# Fitting a nanobody to a bacterial UPF0311 protein

A tryptophan sits on one strand of this binding site, in a patch rich in arginines and bordered by a short helix. It belongs to the target, the bacterial UPF0311 protein ASE78_17960, and the binder is a nanobody. Every structure and binding effect here is computed, not measured.

Target sequence: MSALTLASLPAPLRSIATQPLFAMRFDVRGPENVGATPGADRRIGVITGGRFEGERLRGEVLDGGSDWQSVRRDGSWTLDVRVVLRTDDGALIGMTYGGVRRGPPEILAALARGEDVDPASYYFRSNPVFETASEKYAWLNGILAIGTGHRFPDGPLYSIFEVL

Starting nanobody: QVQLQESGGGLVQAGGSLRLSCAASGSSISSDDVGWYRQAPGKQRELLASISSVGVIYYADSVKDRFTISRDNAKNTVYLQINSLKPEDTAVYYCNSALFWNLGPVENYWGQGTQVTVSS

Folding the sequences together gives this model.
Amino acid sequence: MSALTLASLPAPLRSIATQPLFAMRFDVRGPENVGATPGADRRIGVITGGRFEGERLRGEVLDGGSDWQSVRRDGSWTLDVRVVLRTDDGALIGMTYGGVRRGPPEILAALARGEDVDPASYYFRSNPVFETASEKYAWLNGILAIGTGHRFPDGPLYSIFEVL
Amino acid sequence: QVQLQESGGGLVQAGGSLRLSCAASGSSISSDDVGWYRQAPGKQRELLASISSVGVIYYADSVKDRFTISRDNAKNTVYLQINSLKPEDTAVYYCNSALFWNLGPVENYWGQGTQVTVSS
């Protein structure tokens, strides 16, 4: 009786490929420190704008979004983000994502001080989902995406990839 | 706005102990990540220990097993117990407090420091 392993699966099921979708940055205000509630240790970032840039689409992040962050008991962080993107040619795209950030305490302390650290020294990943009524960008409705991010000294950047 | 004041430093013989305090005023630091640092003359400031808002603790290898960090949120204070002191521990000791979040800049607050001098 064969054991179930990744190597025993059909080739398309053995790995996941991705391709670049866009880079993104936010303009932000906060944090609004709700604090330790019965359900979460909650810190809310207000998203007031930003930009995104990629080969197939580019534009701005609209004012009005937010990130309902929590810090978990093991010191890792979760994200809960909702924003609207507007492409340079006028399409509106809803974007939502969760995420996880964790890393060595020394690295996270350096980030908190605004020091520039190696992006590979900690873990920051997200899972964006998109929705749009635009015919040109309707293909976004049918994909999953994955993202990574990094805190530079003057703010965070995100890199978003389409899962193929 | 948070203001931090370190205390508890002084002159101590090698092998001795001190308890440093980092008292915060202006607002609560219970949600903050707090770290203790030191800087000897001519050297860079180094992280010794940190304690997160949820109690996750880090120690640098150079002080592991000799130093203990703790927090008392009711007193808005973080402590560093420093034991088995050596002359090379002589430095100004600083605390740092930051309310961390994932999206944007973090305000960091530093105290003015407290001198620890270890005589041989």

Numbering runs sequentially along each chain rather than by an antibody scheme. Changed residues are always the binder's, and the residues they touch are the target's. Each mutant is compared with the parent sequence, the best design so far.

## 1. Positions 31, 99 and 102

The changes are serine 31 to lysine, leucine 99 to valine and asparagine 102 to phenylalanine. Ser31 hydrogen-bonds to Asn33 and Arg43, Leu99 touches both and Pro31, and Asn102 bonds to Gln69 and Arg101. Is this mutant a weaker or stronger partner?

Prediction: much weaker. Lys31 loses the hydrogen bonds, Val99 scarcely reaches the target, and Phe102 leaves Gln69 for Tyr122 and Phe124. Any of these could be responsible.

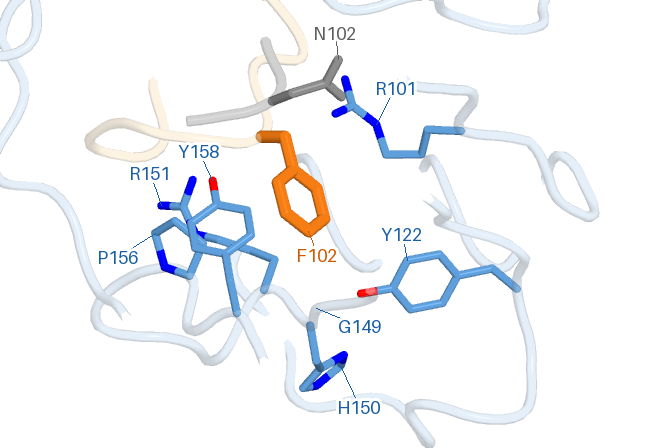
Asparagine 102 (gray) to phenylalanine (orange), near the target's Arg101, Tyr122 and Arg151 (blue). The close-ups each come from a single predicted structure, whose polar contacts are dashed; some don't hold up in repeat predictions, and the text doesn't count them.

## 2. Positions 100 and 102

Next, in CDR3, come phenylalanine 100 to glycine and asparagine 102 to aspartate. Phe100 lies against Trp77, Arg101 and Ala112, while Asn102 bonds to Gln69 and Arg101. Which way does binding move?

Prediction: upward, and this becomes the parent sequence. Gly100 keeps a backbone bond to Arg43, and Asp102 bonds to Gln69 despite the like charge of nearby Asp67. The contacts hardly explain the gain, though glycine may ease the loop's fit.

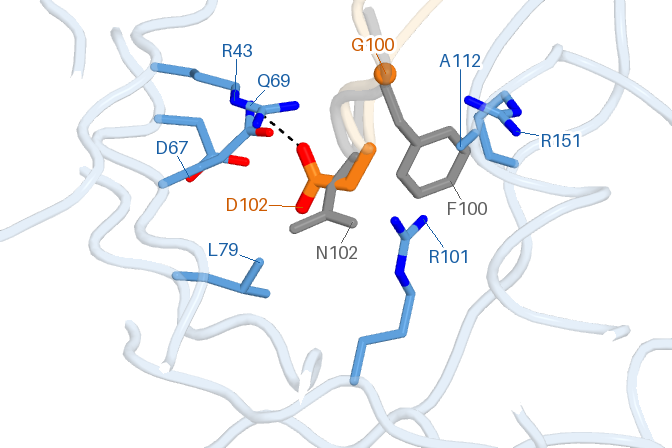
Phenylalanine 100 to glycine and asparagine 102 to aspartate, near the target's Arg43, Asp67 and Gln69.

## 3. Positions 53, 101 and 102

This mutant takes serine 53 to asparagine, tryptophan 101 to phenylalanine and aspartate 102 to glutamine. Ser53 bonds to Asp41 and Arg43, Trp101 covers Val28 through Pro31, and Asp102 bonds to Gln69. Could the binder lose some grip?

Prediction: yes, the grip loosens. Asn53 keeps only Asp41, Phe101 slips off Val28 through Gly30, and Gln102 reaches Arg101. The smaller ring may contribute.

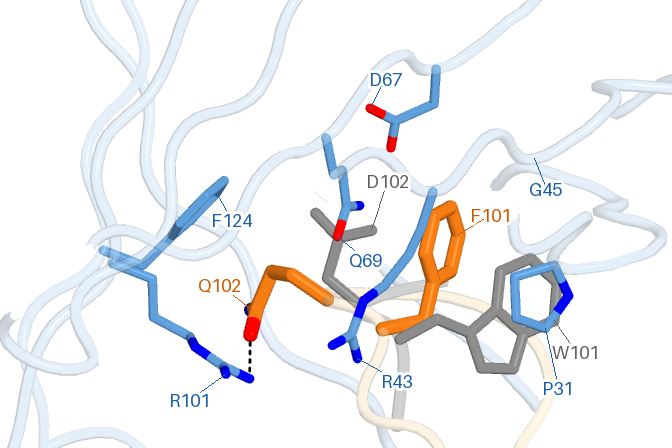
Tryptophan 101 to phenylalanine and aspartate 102 to glutamine, near the target's Pro31, Gln69 and Arg101.

## 4. Positions 98 and 100

Consider alanine 98 to glycine with glycine 100 to valine. Ala98 grazes Ala112 and Arg113, and Gly100 bonds to Arg43. Does the pair raise binding?

Prediction: no, it lowers it. Gly98 has no lasting contact, while Val100 meets Trp77 and Ala112. The binder's Asp102 trades its side-chain bond with Gln69 for a salt bridge to Arg101, so the loop perhaps shifts unfavorably.

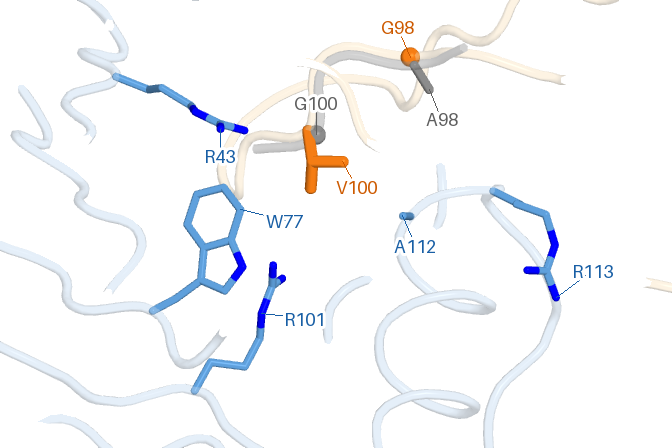
Alanine 98 to glycine and glycine 100 to valine, near the target's Trp77, Ala112 and Arg113.

## 5. Position 101

The sole change is tryptophan 101 to alanine. Trp101 spans Val28 through Pro31 and Gly45, with a backbone bond to Arg151. Is this an upgrade?

Prediction: no, a downgrade. Ala101 touches Pro31 and makes a backbone bond to Arg101 instead. A methyl group probably cannot cover a surface that suits a broad, flat ring.

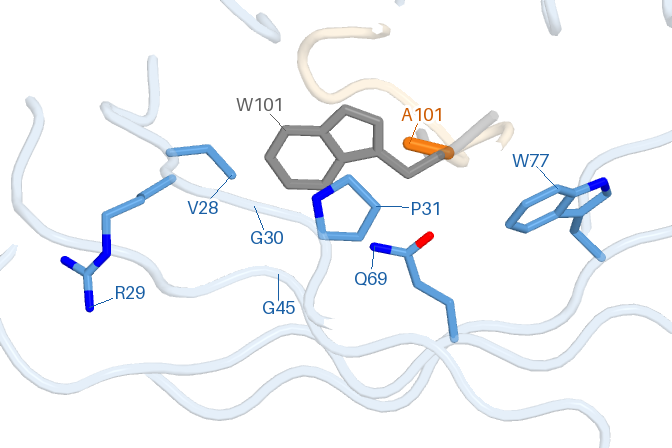
Tryptophan 101 to alanine, near the target's Val28, Gly30, Pro31 and Gly45.

## 6. Positions 99 and 103

Now take leucine 99 to asparagine and leucine 103 to isoleucine. Leu99 touches Pro31, Asn33 and Arg43; Leu103 touches Val28, Gly45 and Asp67. Can this mutant out-bind the parent sequence?

Prediction: no, it falls short. Asn99 only brushes Arg43, and Ile103 exchanges Gly45 for Pro156. Lost packing at 99 is a plausible cause.

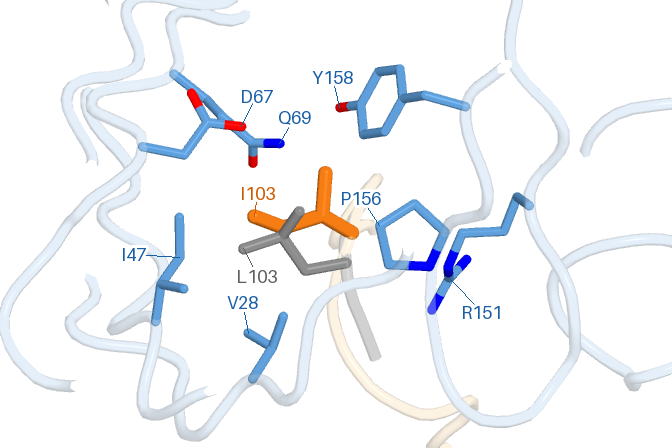
Leucine 103 to isoleucine, near the target's Val28, Asp67 and Pro156.

## 7. Position 101

Here the change is tryptophan 101 to isoleucine, replacing the ring that lies over Val28 through Pro31. Is the mutant a weaker or stronger partner?

Prediction: weaker. Ile101 abandons that stretch and rests against Arg151. Being hydrophobic is apparently not enough; size and shape seem to matter.

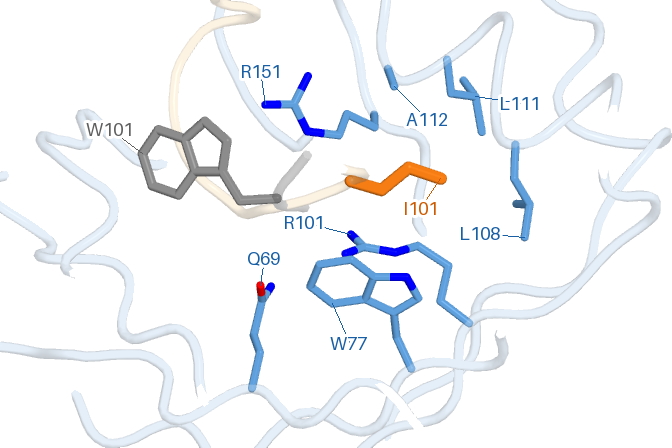
Tryptophan 101 to isoleucine, near the target's Trp77, Arg101 and Arg151.

## 8. Position 99

This mutant carries only leucine 99 to asparagine. Leu99 sits against Pro31, Asn33 and Arg43. In which direction does binding go?

Prediction: downward. Asn99 makes only glancing contact, and the binder's Ser31 and Gly100 lose their bonds to Asn33 and Arg43. This change alone could therefore account for mutant 6, leaving the effect of isoleucine 103 unsettled.

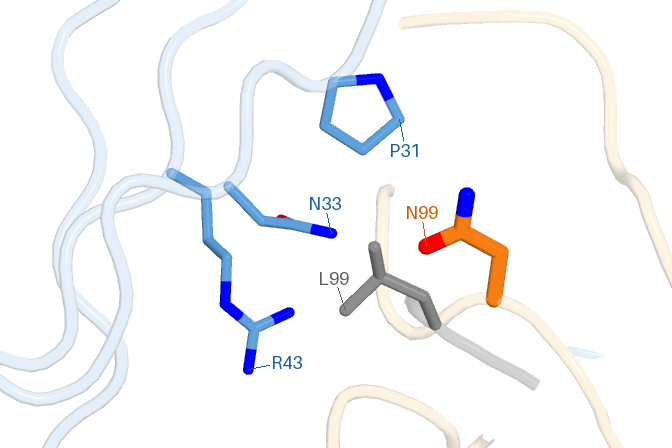
Leucine 99 to asparagine, near the target's Pro31, Asn33 and Arg43.

## 9. Position 99

Leucine 99 to glutamine puts a longer amide where leucine meets Pro31, Asn33 and Arg43. Could that cost some grip?

Prediction: yes, a great deal. Gln99 touches Pro31 and makes a backbone bond to Arg43, but the binder's Ser31 and Gly100 again lose their bonds. Leucine's nonpolar bulk likely holds these neighbors in place.

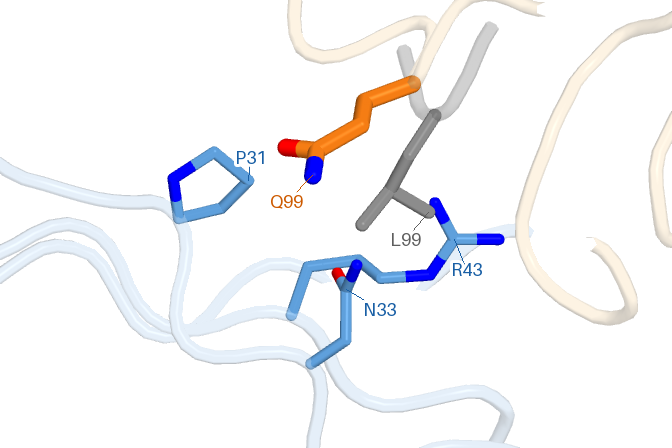
Leucine 99 to glutamine, near the target's Pro31, Asn33 and Arg43.

## 10. Position 102

The change is aspartate 102 to isoleucine. Asp102 bonds to Gln69 and lies close to Asp67. Does this raise binding?

Prediction: it does, giving a new parent sequence. Ile102 keeps the backbone bond to Gln69 and nestles against Trp77, Leu79 and Phe124. It probably gains by fitting this hydrophobic cluster while removing a charge repulsion.

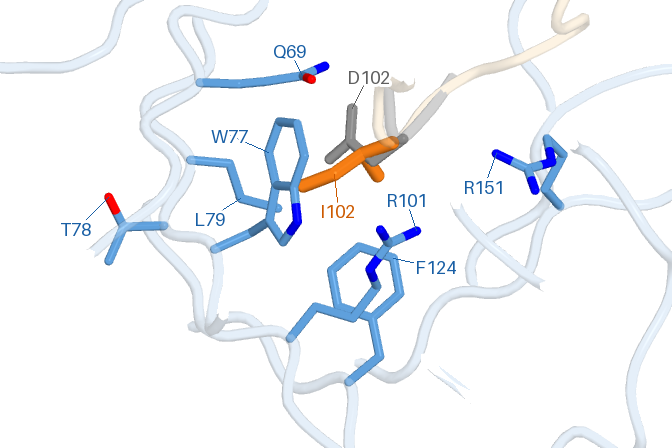
Aspartate 102 to isoleucine, near the target's Gln69, Trp77, Leu79 and Phe124.

## 11. Positions 32, 33 and 107

This mutant combines aspartate 32 to asparagine, aspartate 33 to tyrosine and glutamate 107 to tyrosine. Asp33, in CDR1, touches Ala112; the others have no persistent contact. Is it an upgrade?

Prediction: yes, and it becomes the parent sequence. Tyr33 hydrogen-bonds to Trp77 and lies along the helix at Leu108, Ala109 and Ala112. Tyr107 bonds to the Gly30 backbone, while Asn32 stays clear. Both tyrosines plausibly help, though the credit cannot be divided.

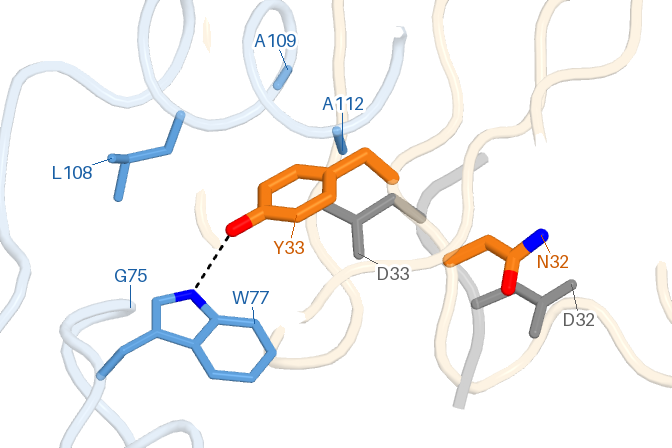
Aspartate 32 to asparagine and aspartate 33 to tyrosine, near the target's Trp77, Leu108 and Ala112.

## 12. Positions 53 and 105

Next are serine 53 to tyrosine and proline 105 to arginine. Ser53 now just skims Asp41, Arg43 and Val71, and the binder's Pro105 rests on Val28. Can this mutant out-bind the parent sequence?

Prediction: no, it falls far short. The mutant cannot be placed reliably, so its contacts are unknown. Crowding at 53 or losing proline's rigidity could be the cause.

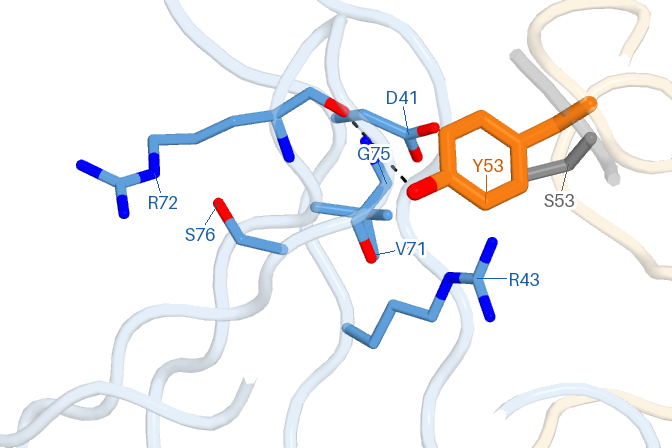
Serine 53 to tyrosine, near the target's Asp41, Arg43 and Val71.

## 13. Positions 54, 56 and 108

The changes are valine 54 to lysine, valine 56 to leucine and asparagine 108 to glutamate. In CDR2, Val54 touches Val71 and Arg73, and Val56 touches Asp74 and the target's Pro105. Asn108 bonds to the Arg113 backbone. Is this a weaker or stronger partner?

Prediction: far weaker. No trustworthy arrangement emerges. Lysine beside Arg73 might be repelled, but that is conjecture.

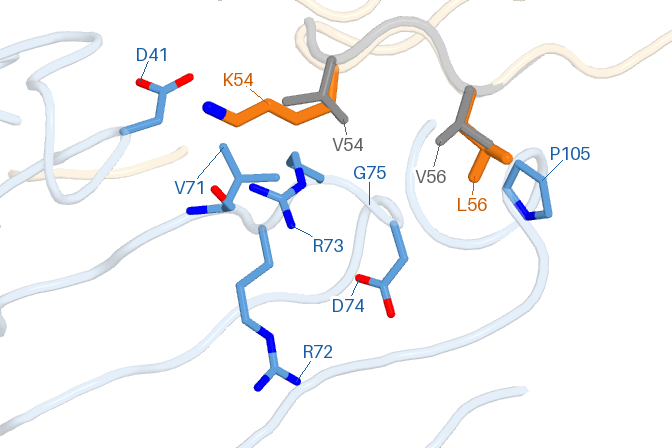
Valine 54 to lysine and valine 56 to leucine, overlaid on the parent's pose near the target's Val71, Arg73 and Asp74.

## 14. Position 96

Asparagine 96 to glycine removes a side chain that leans on Arg113 at the base of CDR3. Which way does binding move?

Prediction: sharply downward. Gly96 loses that contact, and the binder's Tyr33 and Leu103 lose their bonds to Trp77 and Arg151. Asn96 may brace the surrounding loops.

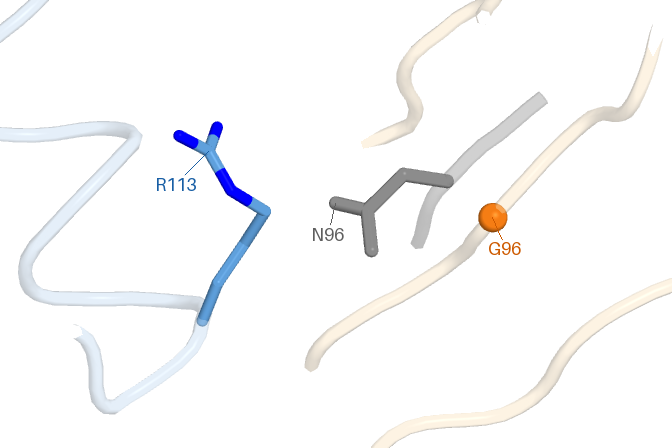
Asparagine 96 to glycine, beside the target's Arg113.

## 15. Positions 98, 106 and 107

Take alanine 98 to threonine, valine 106 to isoleucine and tyrosine 107 to phenylalanine. Ala98 touches Ala112 and Arg113, Val106 touches Arg113, Gly114 and Arg151, and Tyr107 bonds to Gly30. Could these cost some grip?

Prediction: yes, it loosens greatly. Thr98 bonds to the Ala112 backbone and Ile106 also reaches Ala112, but Phe107 has no hydroxyl for Gly30, and the binder's Tyr33 loses its bond to Trp77. Those missing bonds may outweigh the additions.

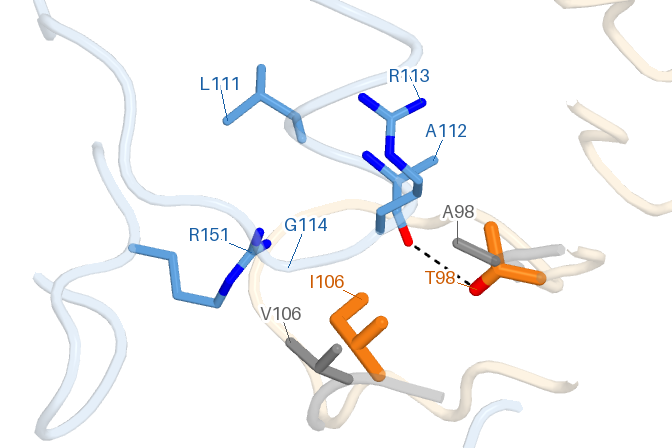
Alanine 98 to threonine and valine 106 to isoleucine, near the target's Ala112, Arg113 and Gly114.

## 16. Positions 33 and 102

This mutant pairs tyrosine 33 to leucine with isoleucine 102 to tyrosine. Tyr33 bonds to Trp77 and lines the helix, while Ile102 meets Gln69, Trp77, Leu79 and Phe124. Does the pair raise binding?

Prediction: no, it lowers it steeply. Leu33 keeps only Ala109, and Tyr102 loses the backbone bond to Gln69. Neither touches Trp77, a possible reason for the drop.

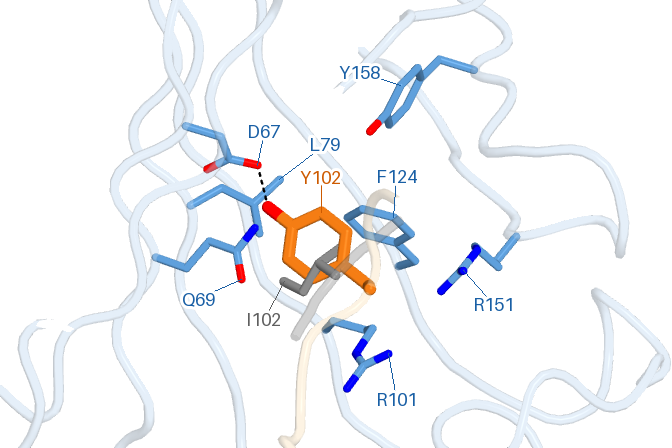
Isoleucine 102 to tyrosine, near the target's Gln69, Leu79 and Phe124.

## What this target wants

The best design is mutant 11, predicted to bind far better than the start, with a confidently modelled interface. It carries Asn32, Tyr33, Gly100, Ile102 and Tyr107.

Final nanobody: QVQLQESGGGLVQAGGSLRLSCAASGSSISSNYVGWYRQAPGKQRELLASISSVGVIYYADSVKDRFTISRDNAKNTVYLQINSLKPEDTAVYYCNSALGWILGPVYNYWGQGTQVTVSS

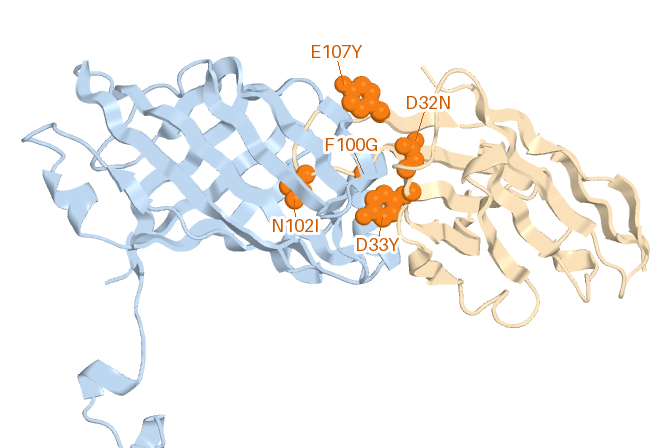
The final complex, target pale blue and binder pale orange, with changed side chains as orange spheres.

The predictions favor a binder anchored by CDR3. Single changes support leucine at 99 against the target's Pro31, tryptophan at 101 across Val28, Gly30 and Pro31, isoleucine at 102 among Trp77, Leu79 and Phe124, and asparagine at 96 beside Arg113. Combined changes suggest glycine at 100 and tyrosines at 33 and 107, whose rings can pack while their hydroxyls can bond to the target's Trp77 and Gly30.

The predictions disfavor amides at 99, smaller side chains at 101, glycine at 96 and, relative to isoleucine, an acid at 102 near the target's Asp67. Aromatic rings at 102 and enlarged CDR2 side chains also look risky, though they appear only alongside other changes.